A protein surface that mixes charged side chains with nonpolar patches poses a double problem: a binder must cover the greasy parts without stranding a charge away from water or a partner. The site considered here, on thymidylate kinase from Streptomyces, presented such a mixture across helices and their connecting loops. The binder was a 124-residue nanobody. All structures and changes in binding were computed predictions, not measurements.

Target sequence: MIAGRGLLVAIEGPGGVGKSTVTALVARLLGAEGVPVLATREPTDTALGNLARHGTDDYQGEAMACLVAADRFKHGETIQPALERGDVVVCDRYIASSLALQCMDGVDREFVWLLNERQVQPDLTVMVSGDPEVIEARLTARGAHSRYERAEDSSLVECAYFAEAGKFLRGKGHRVLDLDATETPAEEVARLTVAAITRLRKDPTDAGRVDVQPQQPVPGARGATAPVPGAAAGAGARAHGDGAQRGV

Starting nanobody: EVQLVESGGGLVQPGGSLRLSCAASGFRIKLFPMSWVRQAPGKGLEWIGRIFFMKRTDYNPSLESLVTISRDNSKNTLYLQMNSLRAEDTATYYCARSPGFSPNYGGIEGLDVWGQGTTVTVSS

Predicted complex (target, then binder):
């Protein structure tokens, strides 16, 4: 059977939200339907990927942004042939993770985008969100794995930065599907993801319908704007903070 | 009810030092990028620097050797330490909040909450 071009699907969200579980379930469901699938993750299990994954105490800011981007370019050498074979590639963390985590660490968003605008672009970004308090409880129970997860209040801040990364990627023409995993079990999140993938495989021109009615309970991204007496009142619009950098 | 209040301004001699404070209420300063900005008489706004959630600080390169930004999360207070002050450092100094994720390098665009300012005069 001749397959068309495959799809790159990124599974994104804050640490502890269940991305790896959702990725595995999506790959299993697609496989059960006879869809050729490659499940993968970033940072990769290569020497470079392991340096990024384990080096968050040693590499921060722009250094981690570059390290993760280099690993991603190398990963593209695996991803691109799989897409050409017609595979659905399901990737646990991709460009949105760099935007969220590296900007959380103070890296300029446009610099992160410069490092990523020439990567293989995802056909679908699934943004898995959840209640930050629920996510924090999961991290506390399992233990923090990185400098970012060890920071107090990290889940609240990560949720806000992932929401802004999703908004930024939509502005770049990316398809972003927001799924709330607070009370939705991973199996249902995976089924909704597979339904979106199946729709895209049948009708690639249906790109704008993936997220036309967002239900985005994104904590912390909105603030009241008050005019500053005697100051630059034009700077009072809602703004995005520079993010901290993370390579996970 | 979100509010920022600067204090610690006043008259200082050239070569002197001064620490400004910015007390926040209605939100936790650790959760947001926080900036210092100044405006000299008759001039535009000049961004001084910013502190991020993970404690990284970025500074205007022209001011980096003269200033230090820090925060005390238990007092919900942002600080600006200024050293070796000169007449050209005479300005109103503001603290301001970013509402989370913003673009990005040293800009004042998108700061959503501002204090009223505190005036520093450097004069013989």
């Amino acid at each position: 059977m001749i397959a068309g071009r495959g799809l790159l699907v990124a599974i994104e969200g804050p640490g502890g939200v269940g991305k790896s579980t959702v990725t595995a379930l999506v790959a299993r469901l697609l496989g059960a339907e006879g869809v050729p699938v490659l499940a993968t993750r970033e940072p990769t299990d290569t020497a470079l990927g392991n340096l990024a994954r384990h080096g968050t105490d040693d590499y921060q800011g722009e250094a981690m942004a570059c390290l993760v981007a280099a690993d991603r370019f190398k990963h593209g050498e695996t991803i691109q042939p799989a897409l050409e074979r017609g595979d659905v590639v399901v990737c646990d963390r991709y460009i949105a993770s760099s935007l969220a985590l590296q900007c959380m660490d103070g890296v300029d968003r446009e610099f992160v985008w410069l490092l990523n605008e020439r990567q293989v672009q995802p056909d679908l970004t699934v943004m898995v969100s959840g209640d930050p308090e629920v996510i924090e409880a999961r991290l506390t129970a399992r233990g923090a794995h990185s400098r970012y997860e060890r920071a107090e209040d990290s889940s609240l801040v990560e949720c806000a930065y992932f929401a802004e990364a999703g908004k930024f990627l939509r502005g770049k023409g990316h398809r972003v599907l927001d799924l709330d995993a607070t009370e939705t079990p991973a199996e249902e999140v995976a089924r909704l993801t597979v339904a979106a993938i199946t729709r895209l495989r049948k009708d690639p021109t249906d790109a704008g319908r993936v997220d036309v009615q967002p239900q985005q309970p994104v904590p912390g991204a909105r603030g009241a704007t008050a005019p500053v007496p005697g100051a630059a009142a034009g700077a009072g619009a809602r703004a995005h903070g520079d993010g901290a950098q993370r390579g996970v | 009810e979100v509010q920022l209040v600067e204090s610690g301004g006043g008259l200082v001699q050239p070569g002197g030092s001064l620490r400004l404070s910015c007390a926040a209420s209605g939100f936790r300063i650790k959760l947001f990028p926080m900036s210092w900005v100044r405006q000299a008489p008759g001039k535009g706004l000049e961004w001084i620097g910013r502190i991020f959630f993970m404690k990284r600080t970025d500074y205007n390169p022209s001011l980096e050797s003269l200033v230090t930004i820090s925060r005390d999360n238990s007092k919900n207070t942002l600080y600006l330490q200024m050293n070796s002050l000169r007449a050209e450092d005479t300005a109103t100094y503001y603290c301001a909040r970013s509402p989370g994720f913003s673009p990005n390098y040293g800009g004042i665009e998108g700061l959503d909450v501002w204090g009223q300012g505190t005036t520093v005069t450097v004069s013989s």

Numbering runs sequentially along each chain, not by an antibody scheme. Residues belong to the binder unless marked as the target's, and CDR1, CDR2 and CDR3 are its three binding loops. Each variant was compared with the parent sequence, the best design up to that point.

The first variant, Leu31Val, shortened a CDR1 side chain that lay against target Asp153, Leu156 and Val157. Once it was made, the binder was predicted to grip more loosely than the parent sequence. No reliable pose emerged, but valine, shorter and branched nearer the backbone, may have covered this patch less well.

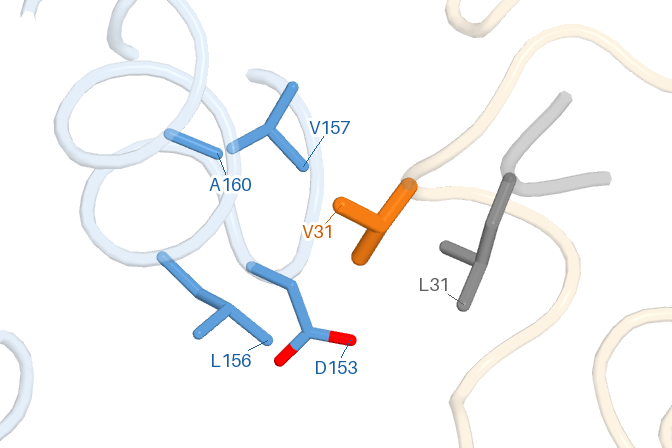
Leu31Val beside target Asp153, Leu156, Val157 and Ala160, with the old side chain gray, the new one orange and target residues blue. These views use one predicted model apiece and draw its polar contacts as dashes; only those that persist from model to model count as bonds in the text.

Pro99Glu, Pro103Ser and Tyr105Gly came together in CDR3. Neither proline had a steady contact, and the tyrosine only grazed target Asp108. With these replacements, the binder was expected to bind better, and the variant became the parent sequence. The pose shifted: Glu99 rested on target Gly220, Ser103 had no regular partner, and Gly105 still grazed target Asp108. Losing two rigid prolines and gaining a glycine may have let the loop settle more comfortably, though no single replacement could be credited.

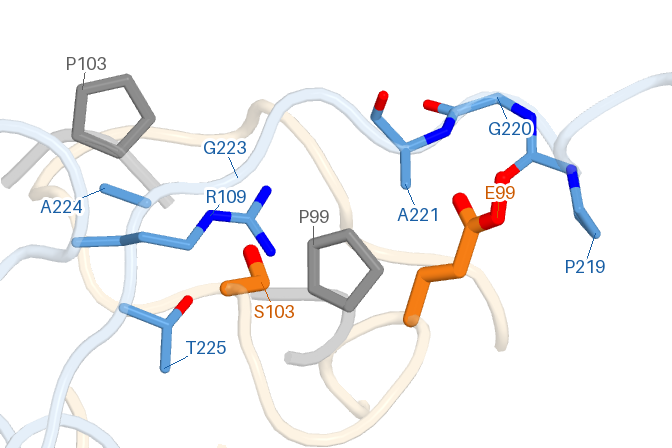
Pro99Glu and Pro103Ser, with target residues including Arg109, Pro219 and Gly220.

Arg56His replaced a CDR2 arginine that formed a salt bridge with target Glu62 and leaned on target Gly106. Predicted binding worsened sharply, and the binder could not be placed with confidence. Histidine is shorter and mostly uncharged at neutral pH, so it probably could not sustain the ion pair.

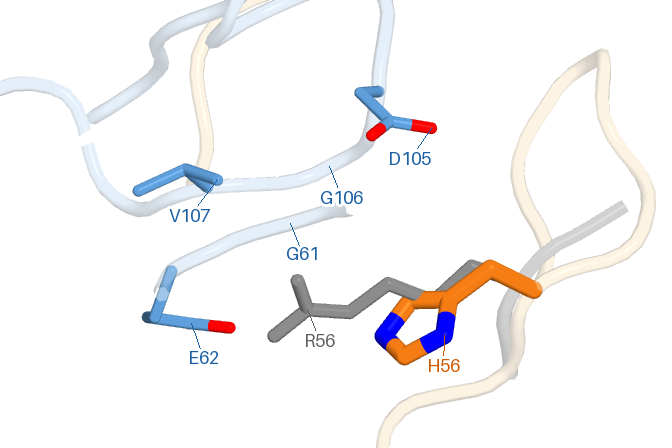
Arg56His laid onto the earlier pose, near target Glu62 and Gly106.

The next variant combined Phe53His, Glu99Asp and Asn104Pro. Phe53, in CDR2, sat among target Met104, Ala151, Asp153, Ser154 and Val157. Glu99 touched target Gly220, while Asn104 hydrogen-bonded to the backbone of target Cys103 and Val107. Once these were replaced, the modelled grip was far looser, with no dependable pose. Histidine is more polar than phenylalanine and proline cannot donate hydrogen bonds, but the three effects could not be separated.

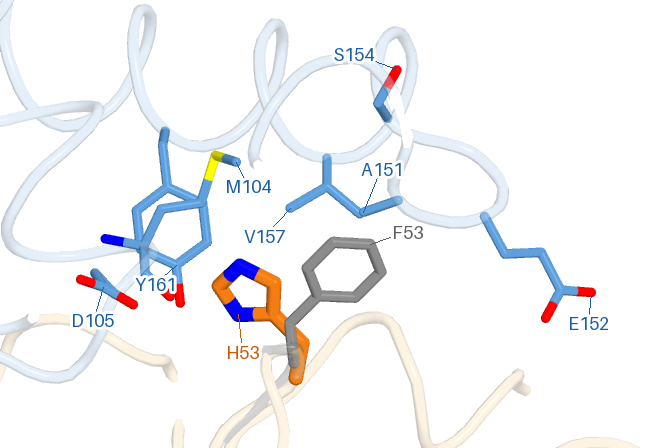
Phe53His among target residues including Met104, Ala151, Ser154 and Val157.

Phe101Asn removed a CDR3 ring that lay on target Ala160 and Tyr161, at a position whose backbone also hydrogen-bonded to that tyrosine. With asparagine there, the binder was predicted to bind worse. In a shifted pose, Asn101 met target Tyr161 and Glu164. A small polar amide likely buried less of this helix face than the ring had.

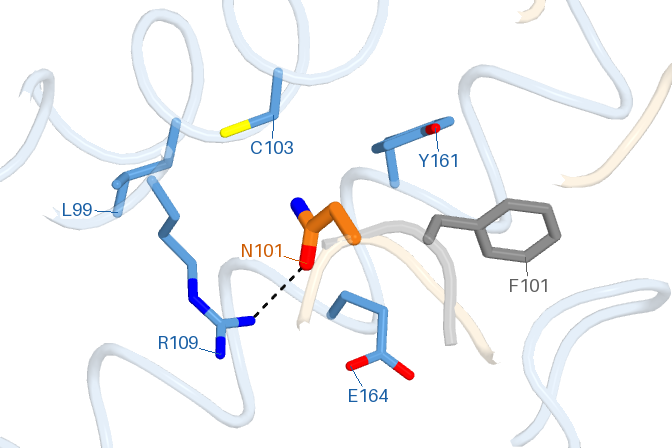
Phe101Asn near target Cys103, Arg109, Tyr161 and Glu164, with the old binder laid onto the new pose.

Met54Asn altered a CDR2 residue nestled among target Met104, Asp105, Arg147, Tyr148 and Ala151. Computed binding worsened greatly, and no trustworthy arrangement was found. Methionine's flexible, nonpolar chain can mould itself to such a recess, whereas asparagine probably fell short and was costly to pull out of water.

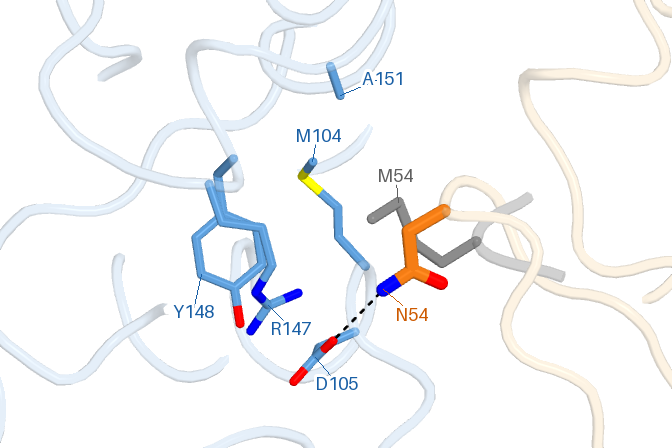
Met54Asn with target Met104, Asp105, Arg147, Tyr148 and Ala151.

Phe52Tyr added a hydroxyl to a CDR2 ring resting on target Gly106. Once it was made, the binder was predicted to grip more tightly, and this variant became the parent sequence. Tyr52 still rested on the same glycine, so its own contacts did not explain the gain. The pose shifted, however, and Phe101 now lay among target Cys103, Arg109, Tyr161, Glu164, Ala165 and Phe168, with a backbone hydrogen bond to that glutamate. The benefit may therefore have been indirect.

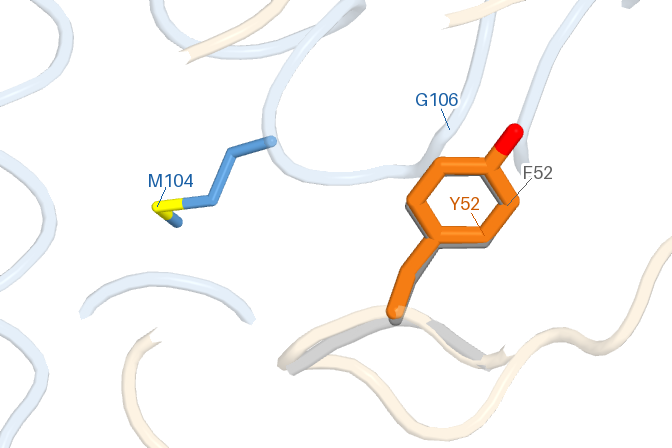
Phe52Tyr near target Met104 and Gly106, with the old binder laid onto the new pose.

Phe53Tyr, Met54Tyr and Phe101Leu changed both CDR2 residues that touched target Met104, along with the ring reaching target Phe168. With all three, the binder was expected to bind far worse. Tyr53 gained a hydrogen bond to the backbone of target Glu152 but left target Asp153 and Ser154, Tyr54 lacked the contact with target Arg147, and Leu101 lay only on target Ala160, Tyr161 and Glu164. Lys30 also lost its salt bridge to target Glu152. The new bond apparently could not repay such widespread disturbance.

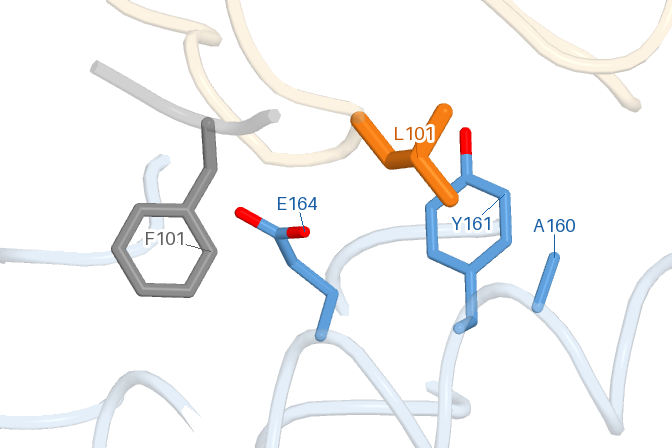
Phe101Leu beside target Ala160, Tyr161 and Glu164, with the old binder laid onto the new pose.

Leu31Val was then tried in the updated parent sequence, where leucine touched target Asp153 and Leu156. Predicted binding worsened markedly. Valine merely brushed target Leu156, Val157, Ala160 and Tyr161, and as the pose moved, Phe53 lost target Asp153. Both results at this position suggested that leucine's reach mattered.

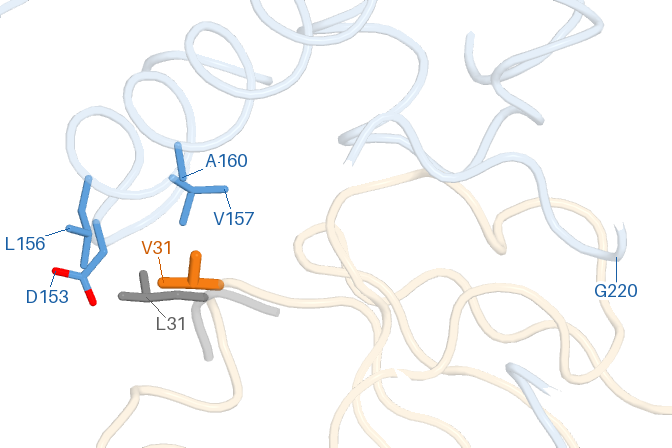
Leu31Val with target Asp153, Leu156, Val157 and Ala160.

Phe32Tyr, Phe53His and Ser102Ala followed. Phe32, in CDR1, had no steady partner, Phe53 occupied its patch between target Met104 and Val157, and Ser102, in CDR3, skimmed target Arg109 and Glu164. Once these were made, the computed grip was much looser, and no pose was convincing. Suspicion fell on Phe53His, which altered the most engaged residue, but it was never tested alone.

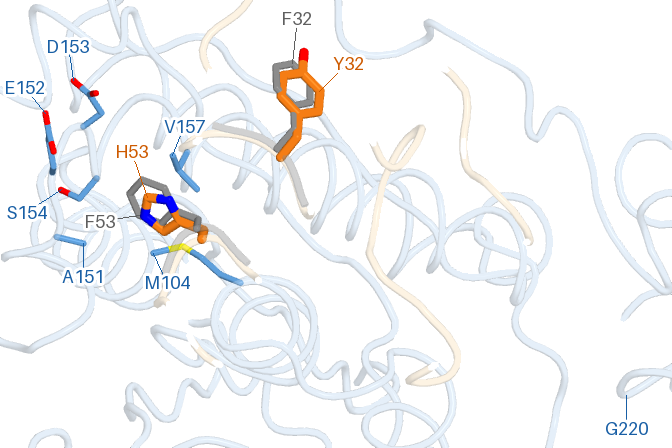
Phe53His and Phe32Tyr, with target residues including Met104, Val157 and Gly220.

Another variant joined Phe32Tyr, at that unengaged position, with Phe101Leu and Asn104Gly. Phe101 had spanned the patch between target Cys103 and Phe168, and Asn104 had bonded to the backbone of target Cys103 and Val107. With these replacements, the binder was predicted to bind worse. Tyr32 found no partner, Leu101 settled on target Ala160, Tyr161 and Glu164, and Gly104 only skimmed target Gly106 and Asp108. Ser102 gained contacts in the shifted pose, but these seemingly did not make up for the missing ring and amide.

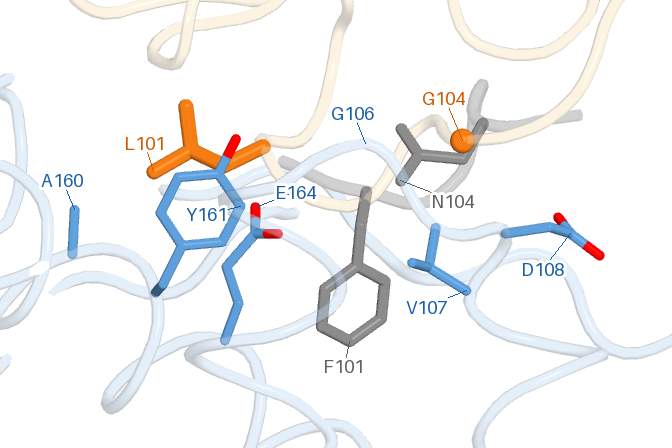
Phe101Leu and Asn104Gly near target Gly106, Val107, Tyr161 and Glu164, with the old binder laid onto the new pose.

Met54Tyr, on its own, replaced the methionine lying between target Met104, Arg147 and their neighbours. Modelled binding worsened greatly. Tyrosine kept the other partners but lost target Arg147, and both Leu31 and Phe53 came away from target Asp153. A rigid ring probably fitted this recess only by displacing the binder. Taken with Met54Asn, this suggested a need for methionine's pliable, nonpolar shape.

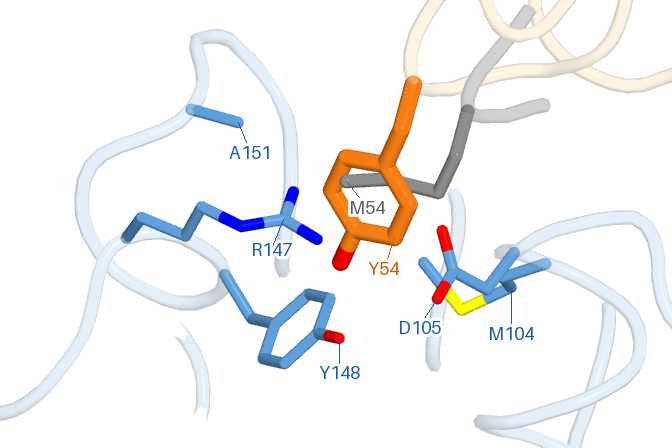
Met54Tyr among target Met104, Asp105, Arg147, Tyr148 and Ala151.

Lys30Ser, Leu31Val and Gly100Leu were made together. Lys30, in CDR1, formed salt bridges with target Glu152 and Asp153, Leu31 touched target Asp153 and Leu156, and Gly100, in CDR3, grazed target Tyr161 and Glu164. Once all were replaced, the binder was expected to grip more loosely. Ser30 offered only a hydrogen bond to target Asp153, Val31 met target Leu156 and Val157, and Leu100 lay on target Ala160, Tyr161 and Glu164. Lost charge pairing may have contributed, as may a shift that drew Met54 off target Met104.

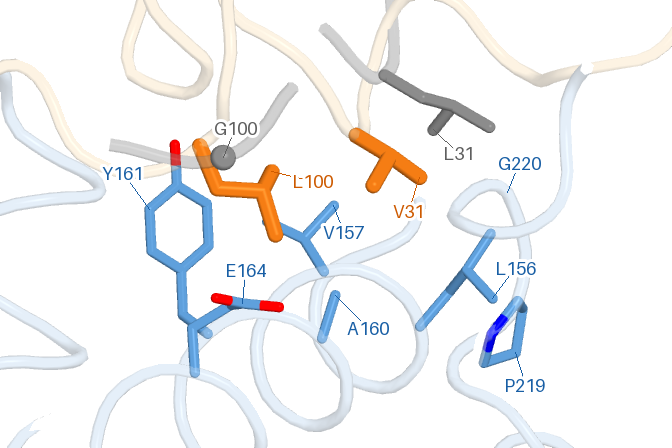
Leu31Val and Gly100Leu, with target residues including Leu156, Val157, Tyr161 and Glu164.

Gly100Leu was next made alone, at the glycine that lightly touched target Tyr161 and Glu164. With leucine there, the binder was predicted to bind far worse. Leu100 again lay along the helix, with a backbone hydrogen bond to target Tyr161, but Asn104 lost target Cys103 and Gly106, and Leu31 lost target Asp153. The added bulk, or the loss of glycine's flexibility, likely unseated the loop. The contacts did not explain why the preceding triple replacement had suffered less.

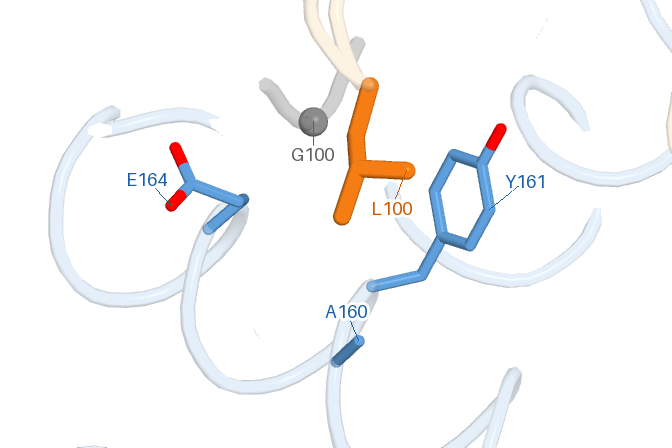
Gly100Leu beside target Ala160, Tyr161 and Glu164.

Ser102Ala removed the hydroxyl from a residue in glancing contact with target Arg109 and Glu164. Predicted binding held about level, and the parent sequence was retained. As the pose adjusted, Ala102 made a backbone hydrogen bond to target Glu164, and Gly100 made one to target Tyr161. The hydroxyl thus seemed dispensable, and the extra bonds brought no evident net gain.

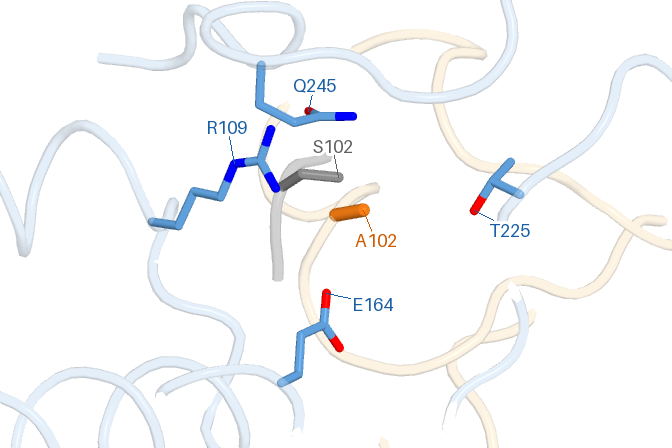
Ser102Ala with target Arg109, Glu164, Thr225 and Gln245.

Met54Tyr and Phe101Leu were then combined with Gly105Arg. The methionine had reached target Arg147, the phenylalanine target Phe168, and the glycine had just brushed target Asp108. Once these were made, the modelled grip was far looser. The binder took a different pose, with Tyr54 hydrogen-bonded to the backbone of target Tyr148, Leu101 on target Ala160, Tyr161 and Glu164, and Arg105 against target Asp108. Met54Tyr had been costly alone and might account for the loss, leaving the arginine's effect unknown.

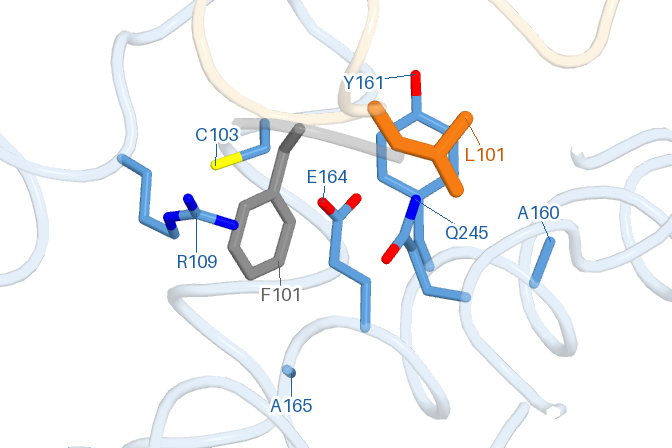
Phe101Leu among target residues including Cys103, Arg109, Tyr161 and Glu164.

Tyr52Lys, Arg97Pro and Asn104Glu replaced the ring on target Gly106, a CDR3 arginine without steady target contact, and the amide bonded to the backbone of target Cys103 and Val107. With these, the binder was expected to bind much worse, and its position could not be reliably modelled. Lysine lacks a flat face, proline could distort the loop's base, and charged glutamate cannot donate side-chain hydrogen bonds. Any of these might have contributed.

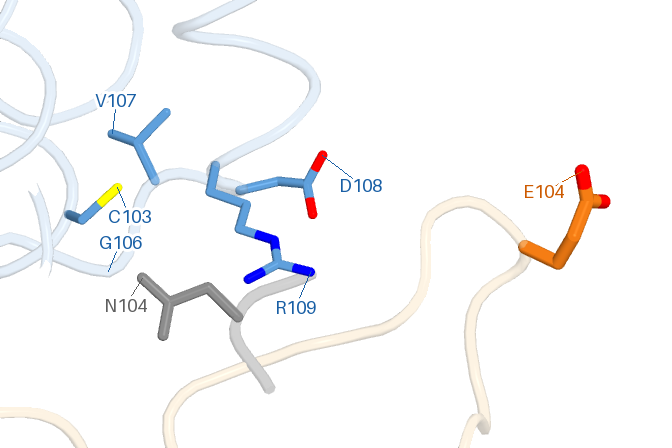
Asn104Glu laid onto the earlier pose, near target Cys103, Gly106, Val107 and Asp108.

The best design overall carried Phe52Tyr, Pro99Glu, Pro103Ser and Tyr105Gly. It was predicted to bind far better than the starting nanobody, with moderate confidence in the modelled interface.

Final nanobody: EVQLVESGGGLVQPGGSLRLSCAASGFRIKLFPMSWVRQAPGKGLEWIGRIYFMKRTDYNPSLESLVTISRDNSKNTLYLQMNSLRAEDTATYYCARSEGFSSNGGGIEGLDVWGQGTTVTVSS

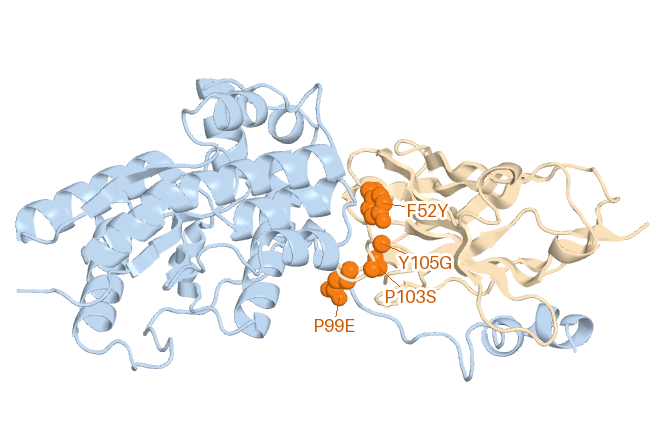
The whole final complex, with the target pale blue, the binder pale orange and side chains that differ from the start as orange spheres.

The predictions favored a closely fitted nonpolar core with charges around it. In the core, Phe53 and the flexible Met54 lay on target Met104 and Ala151, Leu31 reached target Leu156, and the ring of Phe101 sat by target Tyr161 and Phe168. Long, positive side chains met the surrounding acids: Arg56 paired with target Glu62, Lys30 with target Glu152 and Asp153, and Arg28 with target Asp153, although of these only Arg56 was tested alone. Asn104 supplied an amide for the target's backbone. Framework Leu45 and Trp114 touched the target's probably flexible tail, but their importance went untested.

The predictions also favored tyrosine over phenylalanine at binder position 52, glycine at 100, and Glu99, Ser103 and Gly105 as a set, while position 102 accepted serine or alanine. They argued against shortening Leu31, exchanging Met54 for a small amide or a bulky ring, and giving up Arg56 or the ring of Phe101. Replacing Phe53 or Asn104 also looked unfavorable, though only combined variants spoke to that. Above all, they favored preserving the existing fit over adding a local contact that pulled other residues away from the target.